# A nanobody at the serine of a bacterial carrier domain

Let's begin with a serine. It sits at the start of a helix, between an aspartate and an isoleucine, in our target, a bacterial carrier domain-containing protein. We will compare a series of nanobody variants modelled against the surface around it. Every structure and binding outcome here is computed, and none comes from an assay.

The target sequence: MAELTAQQHEVAKLLVTTLCLEEVNPEEIVVDEPLFHEGLGLDSIDALELAVAVSNTYGFQLRSGDQQNKKIFSSLAALTDHIEKNRTV

The starting nanobody: EVQLVESGGRLVRTGGSLRLSCAASGFTDSISAVGWFRQAPGKEREVVAAIDLKSGYLWHADSVKGRFTISRDNAKNTVYLQMNSLKPEDTAVYYCAALTVDYLLSEVDFYWGQGTQVTVSS

Backbone model:
Amino acid sequence: MAELTAQQHEVAKLLVTTLCLEEVNPEEIVVDEPLFHEGLGLDSIDALELAVAVSNTYGFQLRSGDQQNKKIFSSLAALTDHIEKNRTV
Amino acid sequence: EVQLVESGGRLVRTGGSLRLSCAASGFTDSISAVGWFRQAPGKEREVVAAIDLKSGYLWHADSVKGRFTISRDNAKNTVYLQMNSLKPEDTAVYYCAALTVDYLLSEVDFYWGQGTQVTVSS
């Protein structure tokens, strides 16, 4: 099993705390597993909350209709990669 | 592509009521959820209320429960935020956001409106 990078671990903690996933250990999140529907089972309202939390925490905004948005929330790895490319804090 | 336009923000007195509207246009059949969030000067954005348009499930933040109600009018592609018992701390720019999900392609997209100012005076 691949360990989470430091950055992936940070984002995993944000996911768990923001969405109150009390039974999920951030270290055990599978990095390439889908966040929504099948993987962690997050729903559309969870996605809205997460988008706001990411924006607040890392100091950037997700742009409306950006084609890159379509894959950002697909997995912990994809979300972390986007955060590291765009964060200002 | 989805476009969102908020309206209805204005100055109101403490204890007053206001209804915000979020009108959606474009490919609106793909919208899975709509949320309202707000940002006061010098504060972080916070999610205030949301609706899952597929299930009808409603969510409201604890700070607004009992005072704010999210609702929708599918015929007009519009989501509303009814705000009652307004307090000065509700003063903020209010934004709506829409989320589209394509589970077959595992794709998620996100759209924001431009914001509408709500000011609550004493």

Numbering runs sequentially along each chain, with no antibody scheme, making our serine Ser44. In the starting model, the nanobody's CDR1 loop meets that serine, CDR2 covers target Ile45, and CDR3 spreads from target Phe36 across Leu48 to Lys70. The framework reaches target Val52, Asn56 and the loop around Ser64. Each trial alters the best design so far, which we call the baseline.

## Trial 1: Phe110 to Arg

We first change Phe110 to Arg in CDR3, and the modelled interaction gets far weaker. The phenylalanine lies against target Leu48 and Ala51, its backbone hydrogen-bonded to target Gly65. The variant cannot be placed reliably, so we can only infer that this nonpolar patch resists a charge.

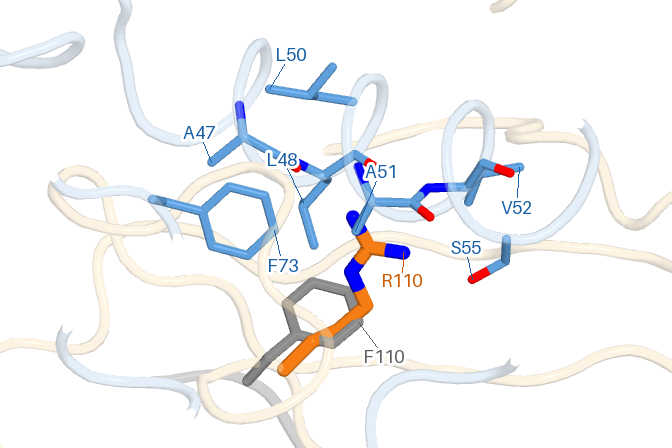
Phe110 to Arg, overlaid on the earlier design's pose, with the old side chain gray, the new one orange, and target residues including Leu48, Ala51 and Phe73 blue. Dashes in these pictures mark polar contacts in a single prediction; the discussion ignores those that don't recur across predictions.

## Trial 2: Asp52 to Tyr and Tyr111 to Asp

Next come Asp52 to Tyr in CDR2 and Tyr111 to Asp in CDR3, which together score below the baseline. Originally, binder Asp52 touches target Ile45, and binder Tyr111 rests on target Ser64 and Gly65. The variant's placement is uncertain, and we cannot divide the blame.

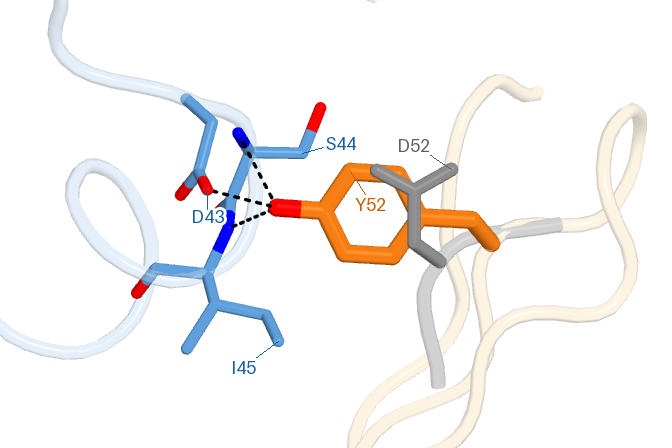
Asp52 to Tyr beside target Asp43, Ser44 and Ile45.

## Trial 3: Val34 to Ile

With Val34 to Ile in CDR1, predicted affinity is about the same. Either side chain only grazes target Leu48. Framework Phe37 picks up target Leu48 and Val52 without evident benefit, so we keep valine.

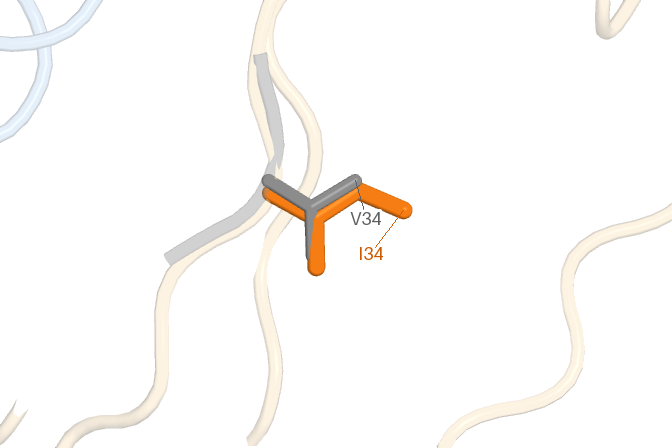
Val34 to Ile, with no target residue near enough to draw.

## Trial 4: Ala97 to Trp

At the base of CDR3, Ala97 to Trp leaves predicted binding essentially level. Alanine hardly reaches target Leu48, whereas tryptophan covers it along with Ala51 and Val52. Binder Trp112 also gains target Leu62 and Arg63. Extra contact alone is apparently not enough, and the baseline stands.

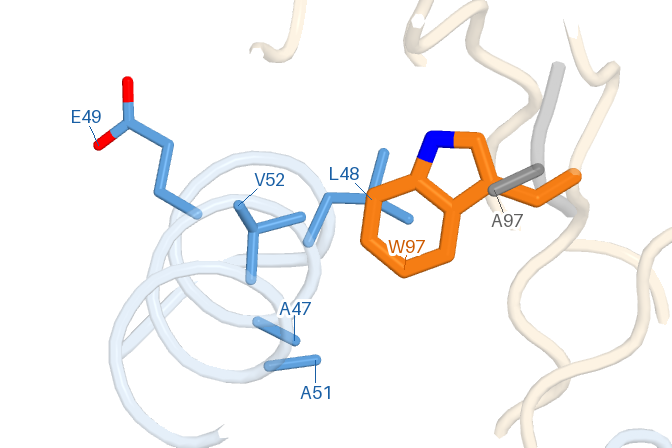
Ala97 to Trp with target Leu48, Ala51 and Val52.

## Trial 5: Leu99 to Asn

Leu99 to Asn, in CDR3, is predicted to boost binding. Leucine leans on target Ser44, Ala47 and Leu48. Asparagine keeps the Leu48 contact and hydrogen-bonds to the Ser44 backbone, while binder Asp52 gains its own bond to that serine.

A small amide plausibly suits the exposed polar groups at a helix end, enough to offset lost hydrogen bonds to target Gln61 and Gly65. We carry Asn99 forward.

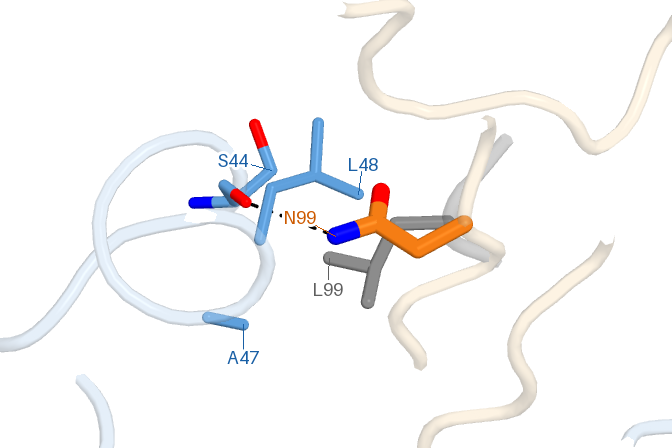
Leu99 to Asn beside target Ser44, Ala47 and Leu48.

## Trial 6: Val34 to Thr and Leu104 to Glu

Now we pair Val34 to Thr in CDR1 with Leu104 to Glu in CDR3, and predicted affinity is higher. Binder position 34 still only brushes target Leu48, and position 104 has no lasting contact before or after, so local contacts don't explain it.

Elsewhere, binder Phe110 trades a backbone hydrogen bond with target Ser64 for one with Gly65, and the backbone of binder Trp112 bonds to Ser64. The effect may be indirect. Neither change can claim it alone, and both enter the baseline.

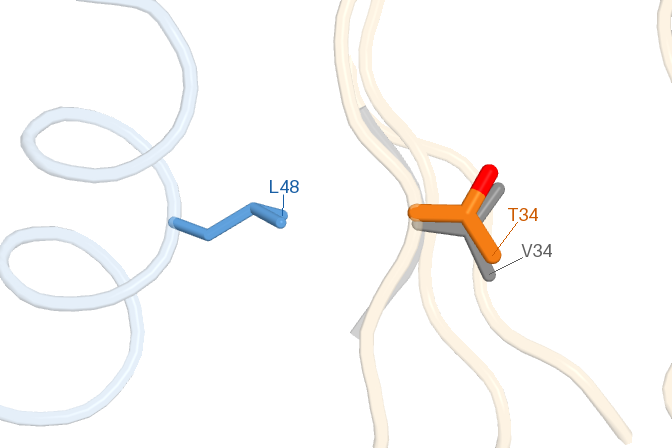
Val34 to Thr near target Leu48.

## Trial 7: Ile51 to Val and Phe110 to Pro

Combining Ile51 to Val in CDR2 with Phe110 to Pro in CDR3 is disfavored by the calculation. Binder position 51 stays at the fringe of target Ile45. Binder Phe110, though, now nestles among target Ala47, Leu48, Ala51, Leu62 and Phe73, and proline retains only Leu62. The backbone bond to target Gly65 also goes. Proline is the likelier cause, although the pairing leaves that unproven.

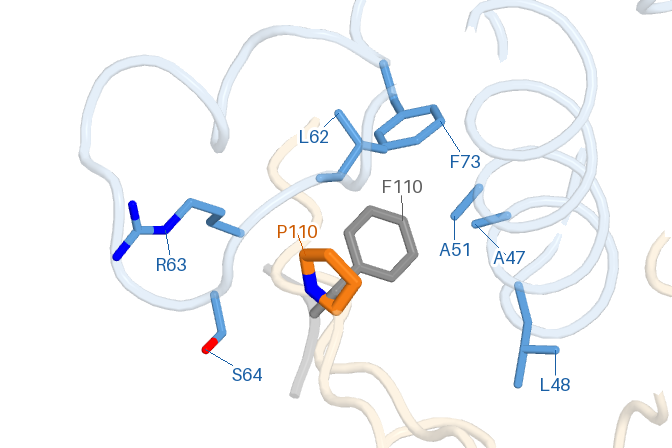
Phe110 to Pro among target Ala47, Leu48, Ala51, Leu62 and Phe73.

## Trial 8: Tyr103 to Ile

When we change Tyr103 to Ile in CDR3, the modelled interaction gets weaker. Tyrosine spans target Phe36, His37 and Asp43 and hydrogen-bonds to the backbone of target Ser44. Isoleucine holds only His37, presumably because it lacks the ring's reach and the hydroxyl.

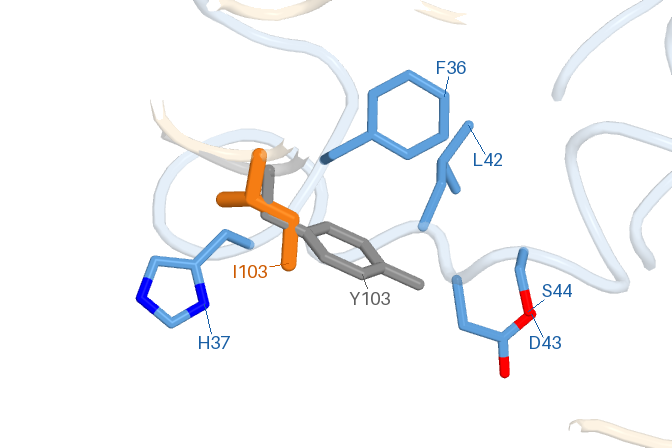
Tyr103 to Ile with target Phe36, His37, Asp43 and Ser44.

## Trial 9: Ser106 to Tyr and Tyr111 to Gln

Two CDR3 changes, Ser106 to Tyr and Tyr111 to Gln, are together predicted to diminish binding. The new tyrosine keeps serine's contact with target Ser74, adds Pro34 and hydrogen-bonds to Glu38. The glutamine gives up target Gly65 to bond with Ser64, and binder Phe110 loses its backbone bond to Gly65. Disturbing that loop may outweigh the gains, but neither change is isolated.

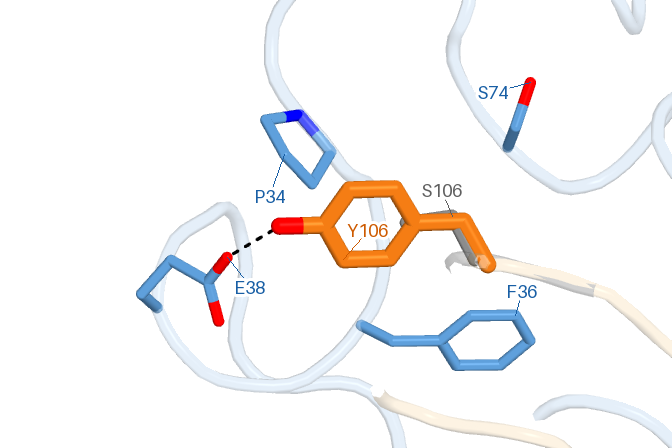
Ser106 to Tyr beside target Pro34, Phe36, Glu38 and Ser74.

## Trial 10: Thr34 to Asp

Back in CDR1, Thr34 to Asp scores below the baseline. Both residues merely skim target Leu48. Neighboring binder residues gain contacts with target Ser44 and Leu48, while binder Trp59 loses target Ile45 and Glu49. Perhaps this position supports the loops, accepting the uncharged, branched valine, isoleucine and threonine more readily than a carboxylate.

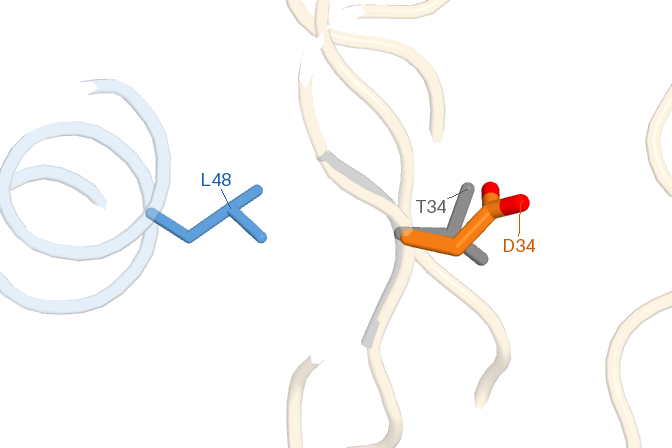
Thr34 to Asp near target Leu48.

## Trial 11: Asn99 to Phe

With Asn99 to Phe in CDR3, predicted affinity is far lower. The ring touches target Phe36, Ser44, Ala47 and Leu48, but the hydrogen bonds from binder positions 99 and 52 to that serine disappear, and a new one from binder Ser32 does not compensate. Taken with leucine, this suggests that a compact polar group suits the spot better than hydrophobic bulk.

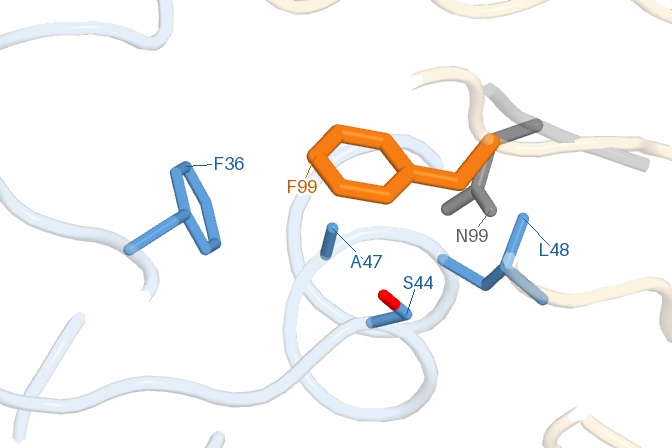
Asn99 to Phe among target Phe36, Ser44, Ala47 and Leu48.

## Trial 12: Val108 to Tyr

Further along CDR3, Val108 to Tyr is strongly disfavored by the calculation. Valine sits against target Phe73 and pairs its backbone with target Lys70. Tyrosine keeps both, reaches target Phe36 and hydrogen-bonds to the Ala47 backbone. But binder Tyr103 loses target Asp43 and its Ser44 bond, and binder Phe110 loses target Leu62. The larger ring probably crowds its neighbors.

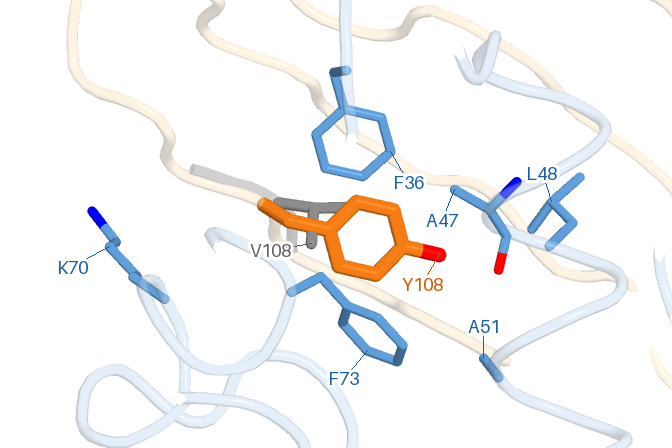
Val108 to Tyr with target Phe36, Ala47, Lys70 and Phe73.

## Trial 13: Asp52 to Glu

Asp52 to Glu, in CDR2, scores about level with the baseline. Both acids hydrogen-bond to target Ser44 and touch Ile45, so there seems to be room for the extra methylene. Aspartate stays.

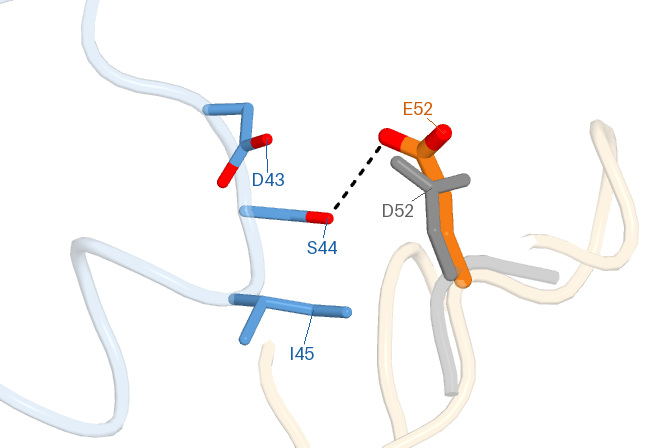
Asp52 to Glu beside target Asp43, Ser44 and Ile45.

## Trial 14: Ala33 to Trp and Asn99 to Phe

Here Ala33 to Trp in CDR1 accompanies Asn99 to Phe in CDR3, and the modelled interaction gets much weaker. Alanine touches target Ser44 and Ile45; tryptophan exchanges Ile45 for Leu48 and bonds to the serine's backbone. Binder positions 99 and 52 again lose their bonds to that serine. Phe99 alone already carries a large penalty, so we learn only that tryptophan does not rescue it.

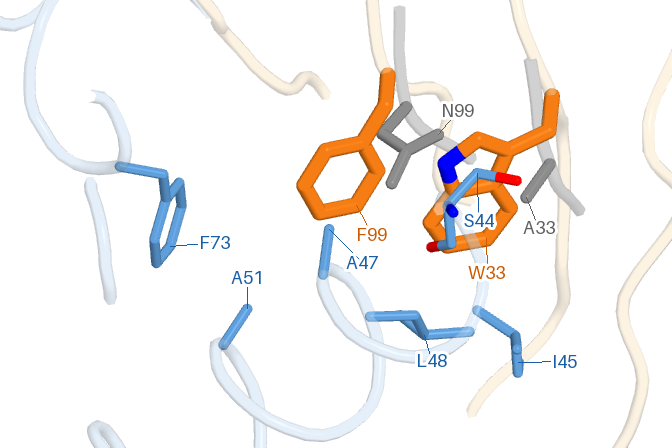
Ala33 to Trp and Asn99 to Phe with target Ser44, Ile45, Ala47 and Leu48.

## Trial 15: Ala33 to Phe and Ser106 to Gln

Ala33 to Phe in CDR1, with Ser106 to Gln in CDR3, scores far below the baseline. The ring adds target Leu48, while glutamine adds target Pro34 and a bond to the Phe36 backbone. Meanwhile, binder Asn99, Trp59 and Trp112 lose target Leu48, Glu49 and Ala51, respectively. Crowding by the ring is plausible, though we cannot separate the changes.

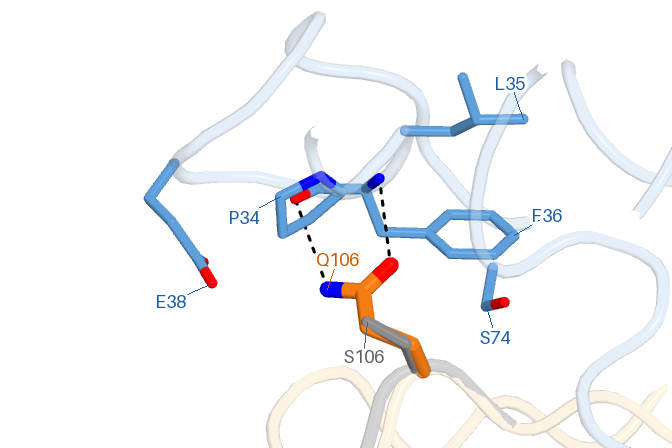
Ser106 to Gln beside target Pro34, Phe36 and Ser74.

## Trial 16: Asp109 to Leu

We change Asp109 to Leu in CDR3, and the modelled interaction gets stronger. Aspartate touches target Lys70; leucine keeps that contact and adds target Gln67. Why might a hydrocarbon suit polar neighbors? Lysine and glutamine both have nonpolar stems, and leucine may lie along them. Leu109 joins the baseline.

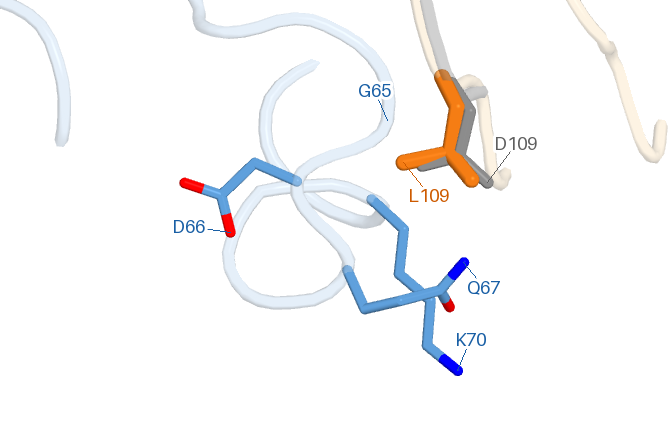
Asp109 to Leu with target Gly65, Asp66, Gln67 and Lys70.

## Trial 17: Ala33 to Ser and Ala50 to Asp

For Ala33 to Ser in CDR1 plus Ala50 to Asp in CDR2, predicted affinity is lower. The new serine adds a bond to the backbone of target Ser44, and aspartate takes alanine's place against target Ile45. Binder Asn99 and Phe110 both lose target Leu48. A charge against isoleucine may be costly, but either change could contribute.

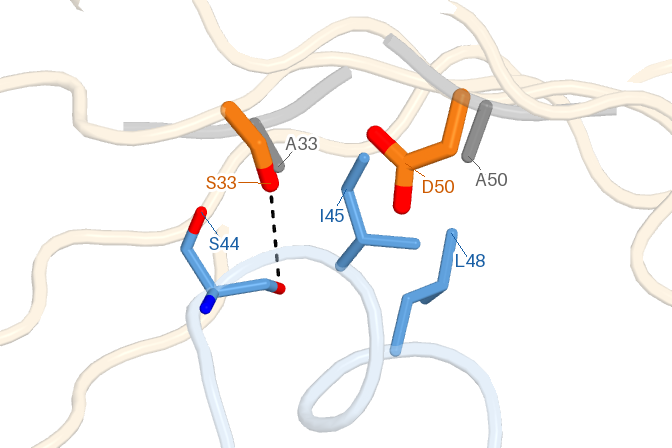
Ala33 to Ser and Ala50 to Asp near target Ser44, Ile45 and Leu48.

## Trial 18: Ser106 to Asn

Ser106 to Asn, in CDR3, makes little difference to predicted binding. Asparagine keeps target Ser74 and adds Pro34, while binder Glu107 loses its salt bridge to target Lys70. The effects may cancel, and serine stays.

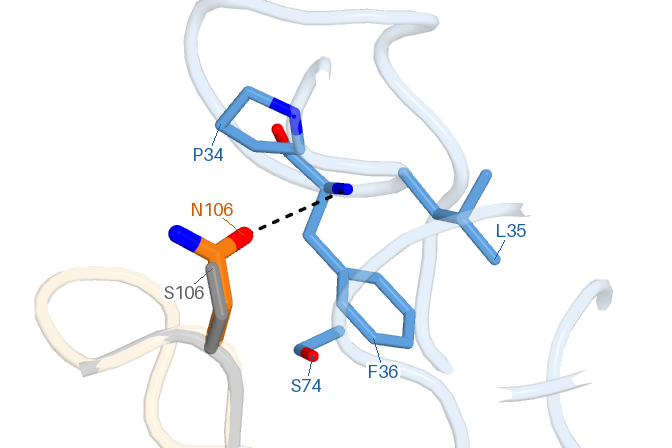
Ser106 to Asn beside target Pro34, Leu35, Phe36 and Ser74.

## Val34 to Thr, Leu99 to Asn, Leu104 to Glu and Asp109 to Leu

The best design overall carries these four changes. Its predicted affinity is far higher than that of the start, and its interface is modelled with confidence.

Its sequence: EVQLVESGGRLVRTGGSLRLSCAASGFTDSISATGWFRQAPGKEREVVAAIDLKSGYLWHADSVKGRFTISRDNAKNTVYLQMNSLKPEDTAVYYCAANTVDYELSEVLFYWGQGTQVTVSS

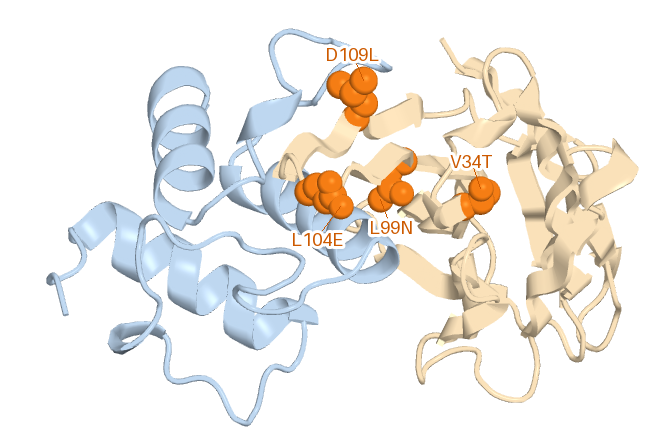
The whole final complex, with the target pale blue, the binder pale orange and side chains that differ from the start as orange spheres.

So what does this target want from a binder? Around its Ser44, the predictions favor well-placed hydrogen-bonding groups: a compact asparagine at binder position 99, a tyrosine at 103 that also reaches target Phe36 and His37, and either acid at 52.

On the hydrophobic patch around target Leu48, Ala51 and Phe73, they favor phenylalanine at binder position 110 with a small valine at 108. The backbones of those two residues fasten CDR3 to target Gly65 and Lys70. Between them, leucine is preferred to aspartate at 109. In the final model, binder Glu107 pairs with target Lys70 and Lys71, and binder Tyr111 and Trp112 line the loop at target Ser64.

The predictions argue against arginine at binder position 110, aspartate at 34, isoleucine at 103, and aromatic bulk at 99 or 108. Paired changes also cast doubt on proline at 110, large rings at 33, a charge at 50 and replacing Tyr111. Above all, the calculations favor side chains that fit while leaving their neighbors' grip on the serine and the hydrophobic patch intact.